The binder covered a largely helical surface of the serine/threonine-protein kinase RsbW from Rathayibacter, where a hydrophobic patch lies beside a stretch of polar and charged side chains. The starting design, an 80-residue minibinder, laid its first helix along this surface, with further contacts from the following loop and second helix. All structures and binding outcomes described here were computed, not measured.

Target sequence: MSERSFVIRTPPDDGLTAVHEALGEIWAESPGVGSWDRMAFETALSELTSNVVQHARSTRHVICLVEISVDDRELRAVLNDSASAPDLDVTAPRDMPDEWAEAGRGIPFIQALVTRFEYNRVDGQNIWSIVRERRRS

Starting binder sequence: SSEAEAIEEALFQKKLASGKLKPMLRLLQKSAEEPNPDIAKAVKKGARERLKEEKKAIKASGVFTEEDKELIKKIEEALQ

This is the structural model for those sequences.
């Protein structure tokens, strides 16, 4: 198992450099993760982080804890942020392959890249979770 | 001033778009590796639409570096 965690304080941080650096370290420790799984997961996490940071700008002074873990079966990330609750149902089903970019924040695109996408609001915190099951080699 | 805030916001949006580009370009290039054809098609379409929005964000900042021009060129080549 390979794990990384870090904190995004936004503004001014966007967190994307930290995401890419943490994943780079994870890939170095987990060379068995296939290239498609890496690309899909890194893209999904980058989109999710961007959505969280963009939403956070309306709240000001948002803290987001990012936790990333990789084991033999799954790639996982959890984002726990202190922003206000989002206005839309971020888990609502969307048709494929319709106008994903037209849906805005990229959530349906994230859902296509991962096995599981979950959002919960707990004790004033937004908790975002993505899981991608690794392909068998 | 509010003009300074608008410039800071546009530069922040450009930074977000730029920070997502490399994995998005790679994903588009290799979208056919997804074995489920419906998912592969959706990933390709979604990646193309996201790249268009990222190009728009880079252009909207009003400040073009040589790096920005290179990124826009890569996006345009990927969308051809």
């Amino acid at each position: 198992m390979s794990e990384r965690s870090f904190v995004i304080r936004t503004p001014p941080d966007d967190g994307l450099t930290a995401v890419h650096e943490a994943l780079g370290e994870i890939w170095a420790e987990s060379p068995g993760v296939g290239s498609w799984d890496r690309m899909a997961f890194e893209t999904a996490l980058s989109e999710l982080t961007s959505n969280v940071v963009q939403h956070a700008r309306s709240t000001r002074h948002v803290i987001c804890l990012v936790e990333i873990s990789v084991d033999d079966r799954e790639l996982r990330a959890v984002l726990n942020d202190s922003a206000s609750a989002p206005d839309l149902d971020v888990t609502a089903p969307r048709d494929m392959p319709d106008e994903w970019a037209e849906a805005g924040r990229g959530i349906p695109f994230i859902q296509a890249l991962v096995t599981r996408f979950e959002y919960n609001r707990v004790d004033g915190q937004n908790i975002w979770s993505i899981v991608r099951e690794r392909r068998r080699s | 001033s509010s003009e300074a805030e608008a410039i800071e916001e546009a530069l922040f949006q450009k930074k977000l778009a730029s920070g997502k580009l490399k994995p998005m370009l790679r994903l588009l290039q290799k979208s056919a590796e997804e074995p489920n054809p419906d998912i592969a098609k959706a990933v390709k379409k979604g990646a193309r639409e996201r790249l268009k929005e990222e190009k728009k964000a880079i252009k909207a900042s009003g400040v073009f570096t040589e790096e920005d021009k290179e990124l826009i060129k890569k996006i345009e080549e990927a969308l051809q």

Each candidate carried one replacement in the template, meaning the best binder design up to that point.

## Candidate 1: R26Y

Weaker binding was computed for R26Y. In the first helix, binder R26 had rested against target M39 and formed a salt bridge with target E42. Tyrosine kept only the M39 contact, suggesting that the charge mattered.

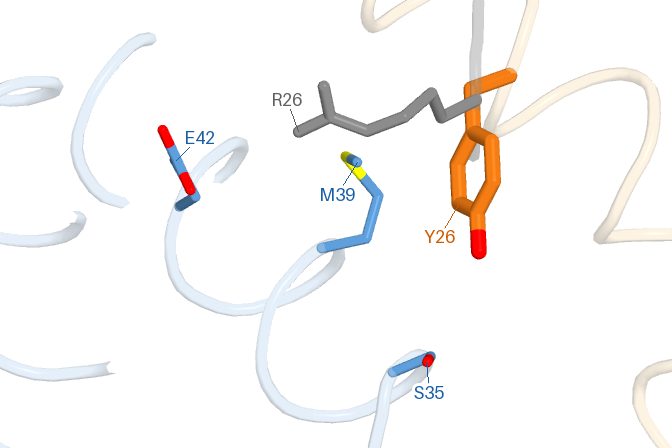
R26Y beside target S35, M39 and E42, with the old side chain gray, the new one orange and target residues blue. Throughout, dashed lines are the polar contacts of just the one model drawn; the text goes by what most predictions agree on, which may be fewer bonds.

## Candidate 2: M24Y

As for M24Y, the binder was predicted to end up binding far worse. The first-helix methionine had touched target T43, E47 and F109. Tyrosine still reached all three, now hydrogen bonding to E47, but binder A47 lost contact with target F109. The rigid ring may have disturbed the surrounding fit.

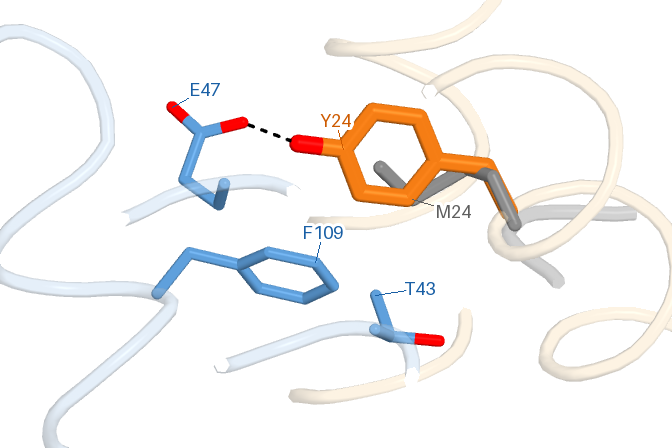
M24Y with target T43, E47 and F109.

## Candidate 3: R26T

The R26T variant looked, in the model, like a worse binder than the template. Like tyrosine, threonine retained target M39 and gave up the salt bridge to target E42. Two differently sized neutral residues thus pointed to the lost charge as the likely cost.

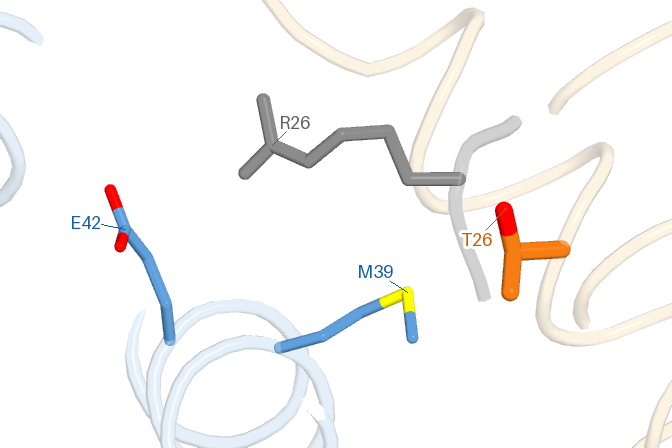
R26T with target M39 and E42.

## Candidate 4: L27F

The L27F mutant was expected to bind far less avidly than the template. From the first helix, binder L27 had nestled among target W36, M39, A40, T43, F109 and L113. Phenylalanine lost F109, and binder G19 and K20 also shed contacts, as though the ring were too bulky for this site.

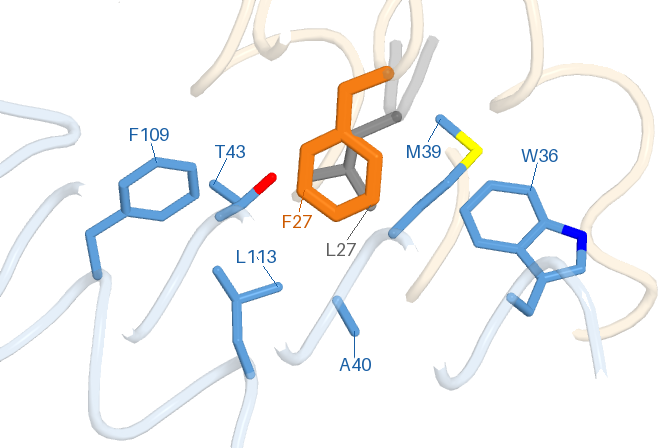
L27F among target W36, M39, A40, T43, F109 and L113.

## Candidate 5: G19W

The G19W variant's predicted grip on the target was much looser than before. The first-helix glycine had made a backbone hydrogen bond to target H20. Tryptophan instead lay against target L16, T17 and H20, while binder P23 lost its contacts with target H20 and T43. The added bulk probably unseated this stretch of helix.

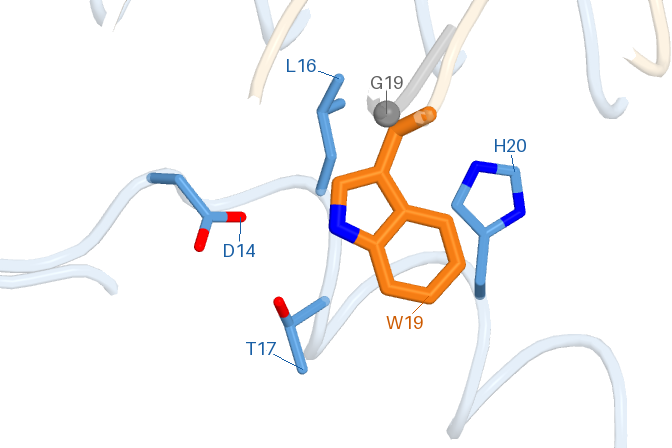
G19W with target D14, L16, T17 and H20.

## Candidate 6: P23L

Tighter binding was computed for P23L, which became the template. Proline had touched target H20 and E42, with a backbone hydrogen bond to target T43. Leucine settled against target M39, E42 and T43. It plausibly helped by reaching the hydrophobic patch and by suiting the first helix better than proline, which interrupts helical hydrogen bonding.

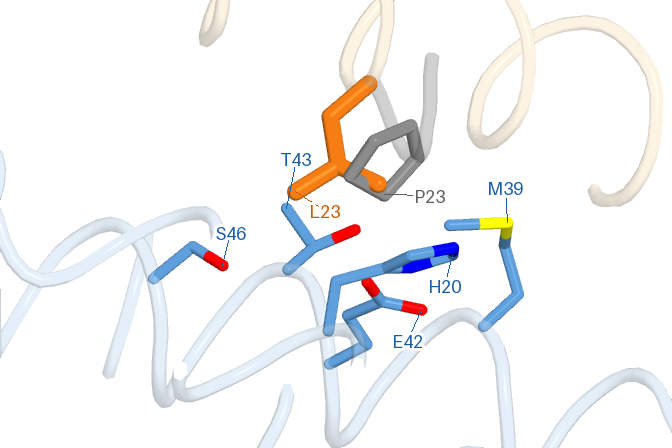
P23L with target H20, M39, E42, T43 and S46.

## Candidate 7: K30L

With K30L, the modelled binder ended up binding worse. Late in the first helix, lysine and leucine both contacted target S35, W36 and M39. Binder L23 lost touch with target T43, but the contacts otherwise offered little explanation.

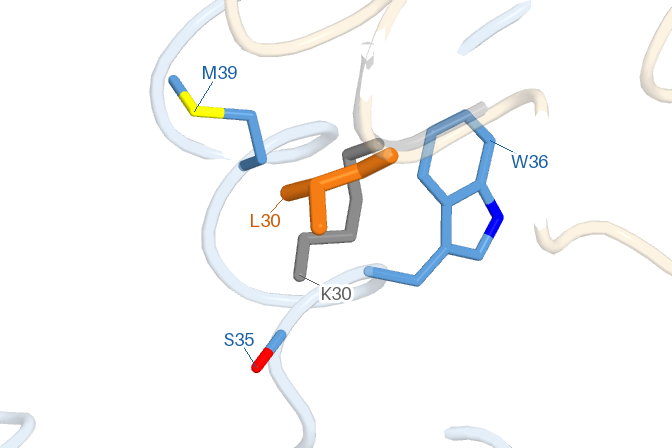
K30L with target S35, W36 and M39.

## Candidate 8: K20T

In the prediction, K20T looked like a much worse binder than the template. The first-helix lysine had formed a salt bridge with target E47 and a hydrogen bond with target S50. Threonine only grazed E47, apparently lacking the reach and charge to replace those interactions.

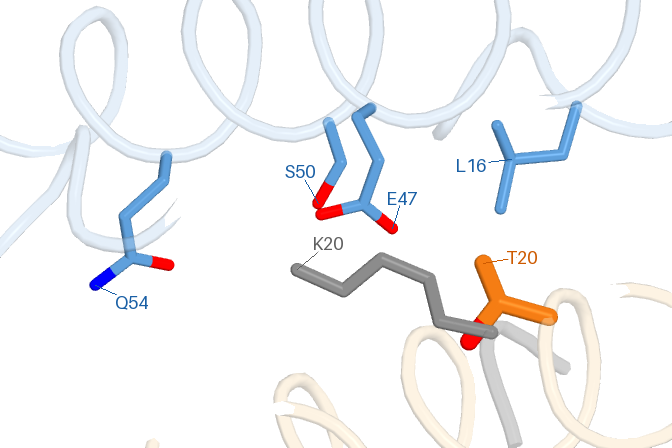
K20T with target L16, E47, S50 and Q54.

## Candidate 9: E34D

The E34D mutant was predicted to bind much less avidly than the template. In the binder's loop, E34 had leaned on target W36 and paired with target R135. Aspartate stayed against W36, making a backbone hydrogen bond to it, but lost the salt bridge. Although equally charged, it was probably too short.

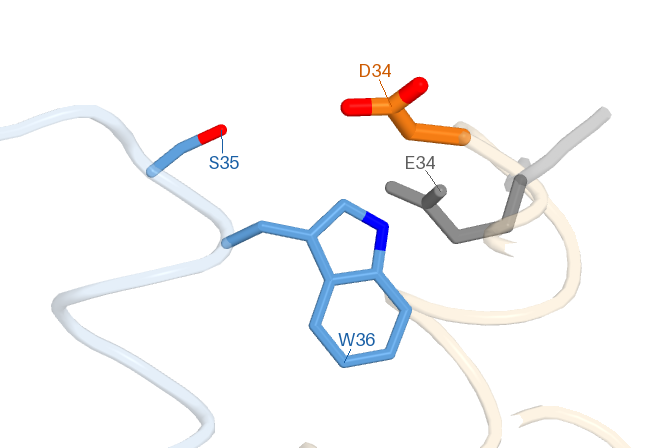
E34D with target S35 and W36, the old binder superimposed on the new pose.

## Candidate 10: L23Y

The computed grip of L23Y was far looser than the template's. Leucine's contacts with target M39, E42 and T43 gave way to contact with target H20 alone. The larger ring seemingly could not occupy the space that leucine had filled.

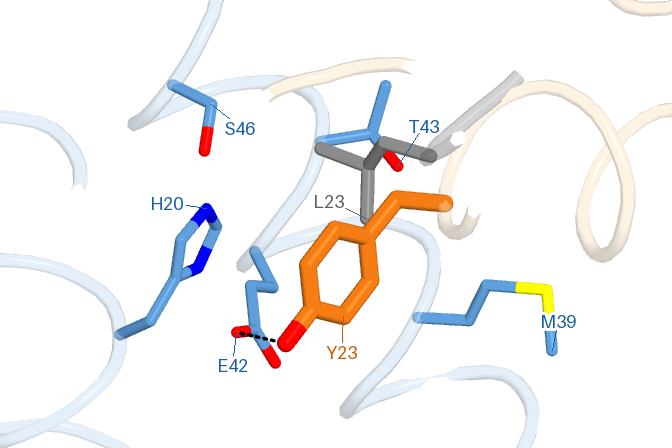
L23Y with target H20, M39, E42, T43 and S46.

## Candidate 11: R26K

For R26K, the computation gave tighter binding, and the replacement joined P23L in the template. Binder R26 had by now lost its salt bridge to target E42 and touched only target M39, as did lysine. The contacts did not explain the gain, although lysine, unlike tyrosine and threonine, preserved a positive charge near E42.

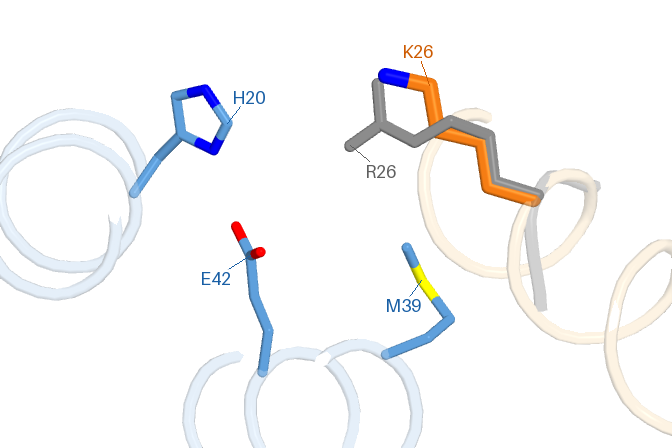
R26K with target H20, M39 and E42.

## Candidate 12: F12A

As for F12A, the binder ended up with far worse predicted binding. The first-helix phenylalanine had covered target D13, D14, V53 and R57, whereas alanine made no lasting contact. The binder shifted, and its E9 and Q13 lost their bonds to target R57 and Q54, respectively. The ring appeared to anchor this end of the interface.

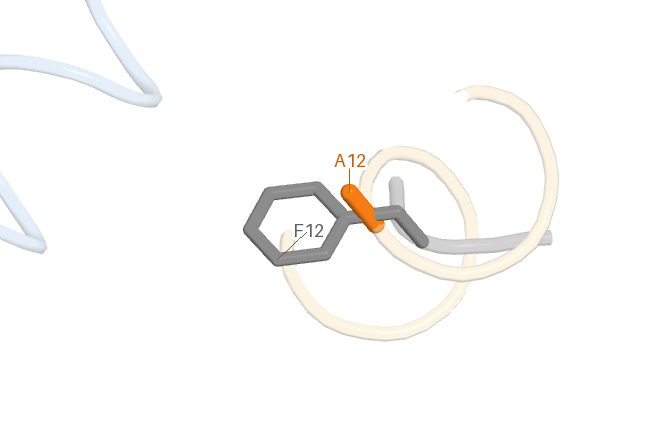
F12A with the old binder superimposed on the new pose and no target residue near enough to draw.

## Candidate 13: E9D

As modelled, E9D looked like neither a better nor a worse binder than the template, and it was not retained. Early in the first helix, aspartate lost glutamate's packing against target R57 but kept the salt bridge, which was presumably the more important interaction.

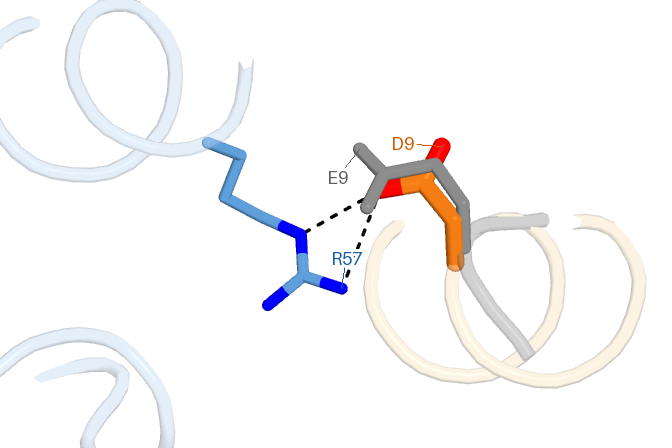
E9D with target R57.

## Candidate 14: L27D

The L27D mutant was expected to bind far less avidly than the template. It could not be placed reliably on the target, so its contacts were unknown. A likely cause was the cost of burying a charge where leucine had met hydrophobic target residues such as W36, F109 and L113.

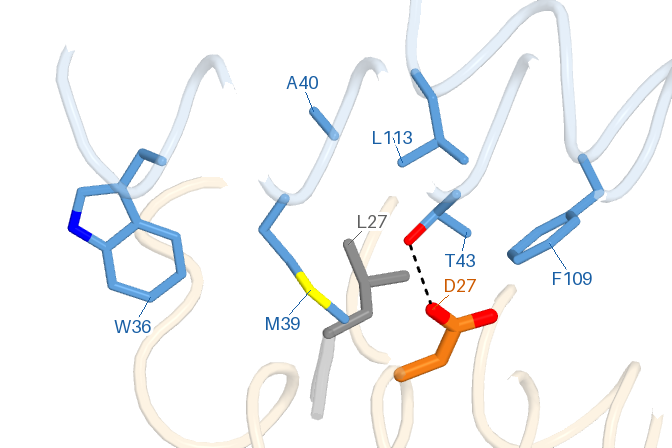
L27D with target W36, M39, A40, T43, F109 and L113.

## Candidate 15: L27T

The L27T variant's predicted grip was about as tight as before, and the template kept leucine. Of leucine's broad packing, threonine preserved only that with target W36, but it hydrogen bonded to target T43. This bond, with new contacts from binder M24 to target F109 and binder R50 to target N51, may have offset the loss.

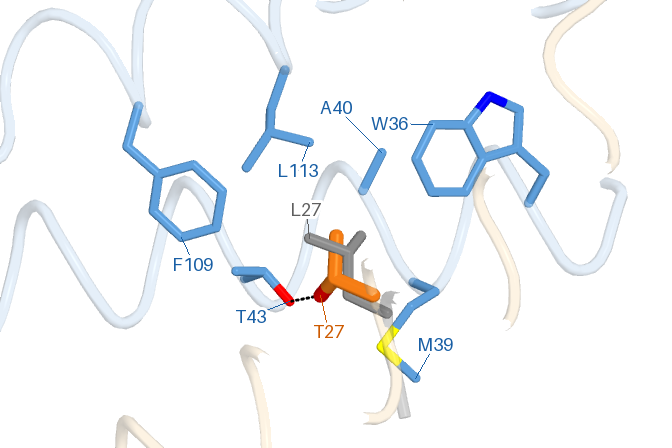
L27T among target W36, M39, A40, T43, F109 and L113.

## Candidate 16: K20Y

Much weaker binding was computed for K20Y. Tyrosine lay against target L16, E47 and S50 and hydrogen bonded to target S46 and E47, but could not reproduce lysine's salt bridge to E47. Together with K20T, this suggested that neutral contacts were a poor substitute for a positive charge here.

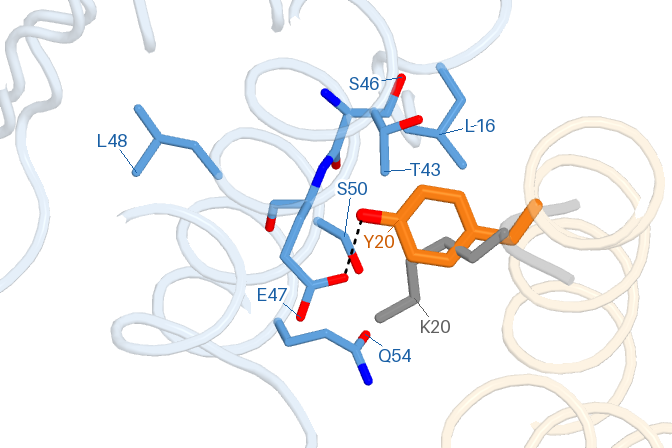
K20Y with target residues including L16, S46, E47 and S50.

## Candidate 17: A47G

With A47G, the binder was predicted to end up binding far worse. The second-helix alanine had rested on target F109, while glycine made no persistent contact, and binder K20 lost its bonds to target E47 and S50. Removing the methyl group may have both left a gap and loosened the helix.

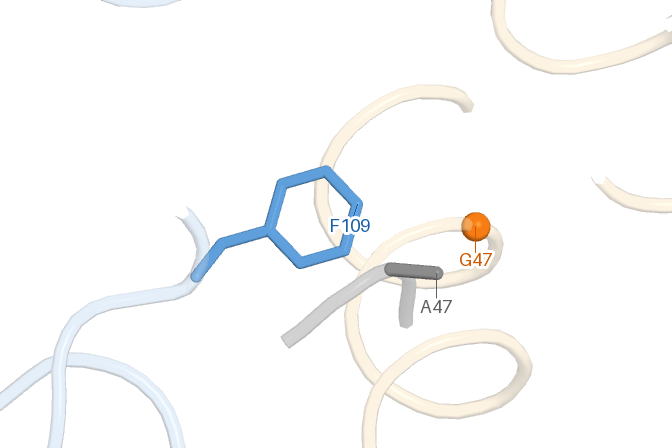
A47G with target F109.

## Final design and preferences of the target

The best design was P23L+R26K. It was predicted to bind far better than the starting design, with a confidently modelled interface.

Final binder sequence: SSEAEAIEEALFQKKLASGKLKLMLKLLQKSAEEPNPDIAKAVKKGARERLKEEKKAIKASGVFTEEDKELIKKIEEALQ

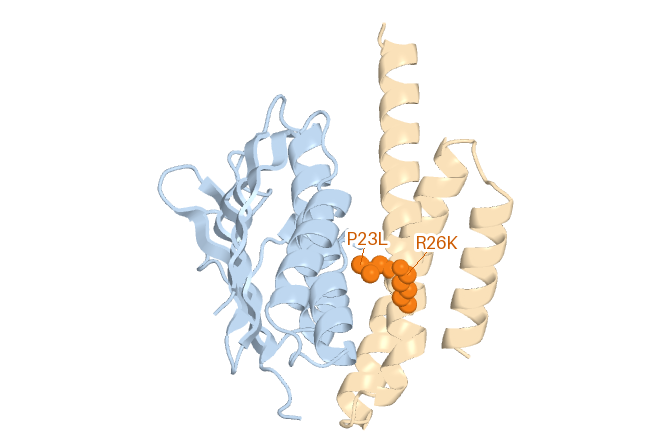
The final complex, with the target pale blue, the binder pale orange and side chains that differ from the start as orange spheres.

Around the target's hydrophobic patch, the predictions favored nonaromatic, nonpolar binder side chains: leucine at 23 and 27, methionine at 24, and alanine at 47 against target F109. Threonine was tolerated at 27. An aromatic ring was favored over alanine at binder position 12, beside target V53 and R57.

Among the binder's charged positions, the predictions favored lysine at 20 facing target E47, lysines at 26 and 30 beside target M39, and a glutamate at 34 long enough to reach target R135. Either acidic residue served at 9, opposite target R57.

The predictions argued against aromatic bulk at binder positions 19, 23, 24 and 27, a negative charge at 27, neutral replacements at 20, 26 and 30, and shorter side chains at 12, 34 and 47.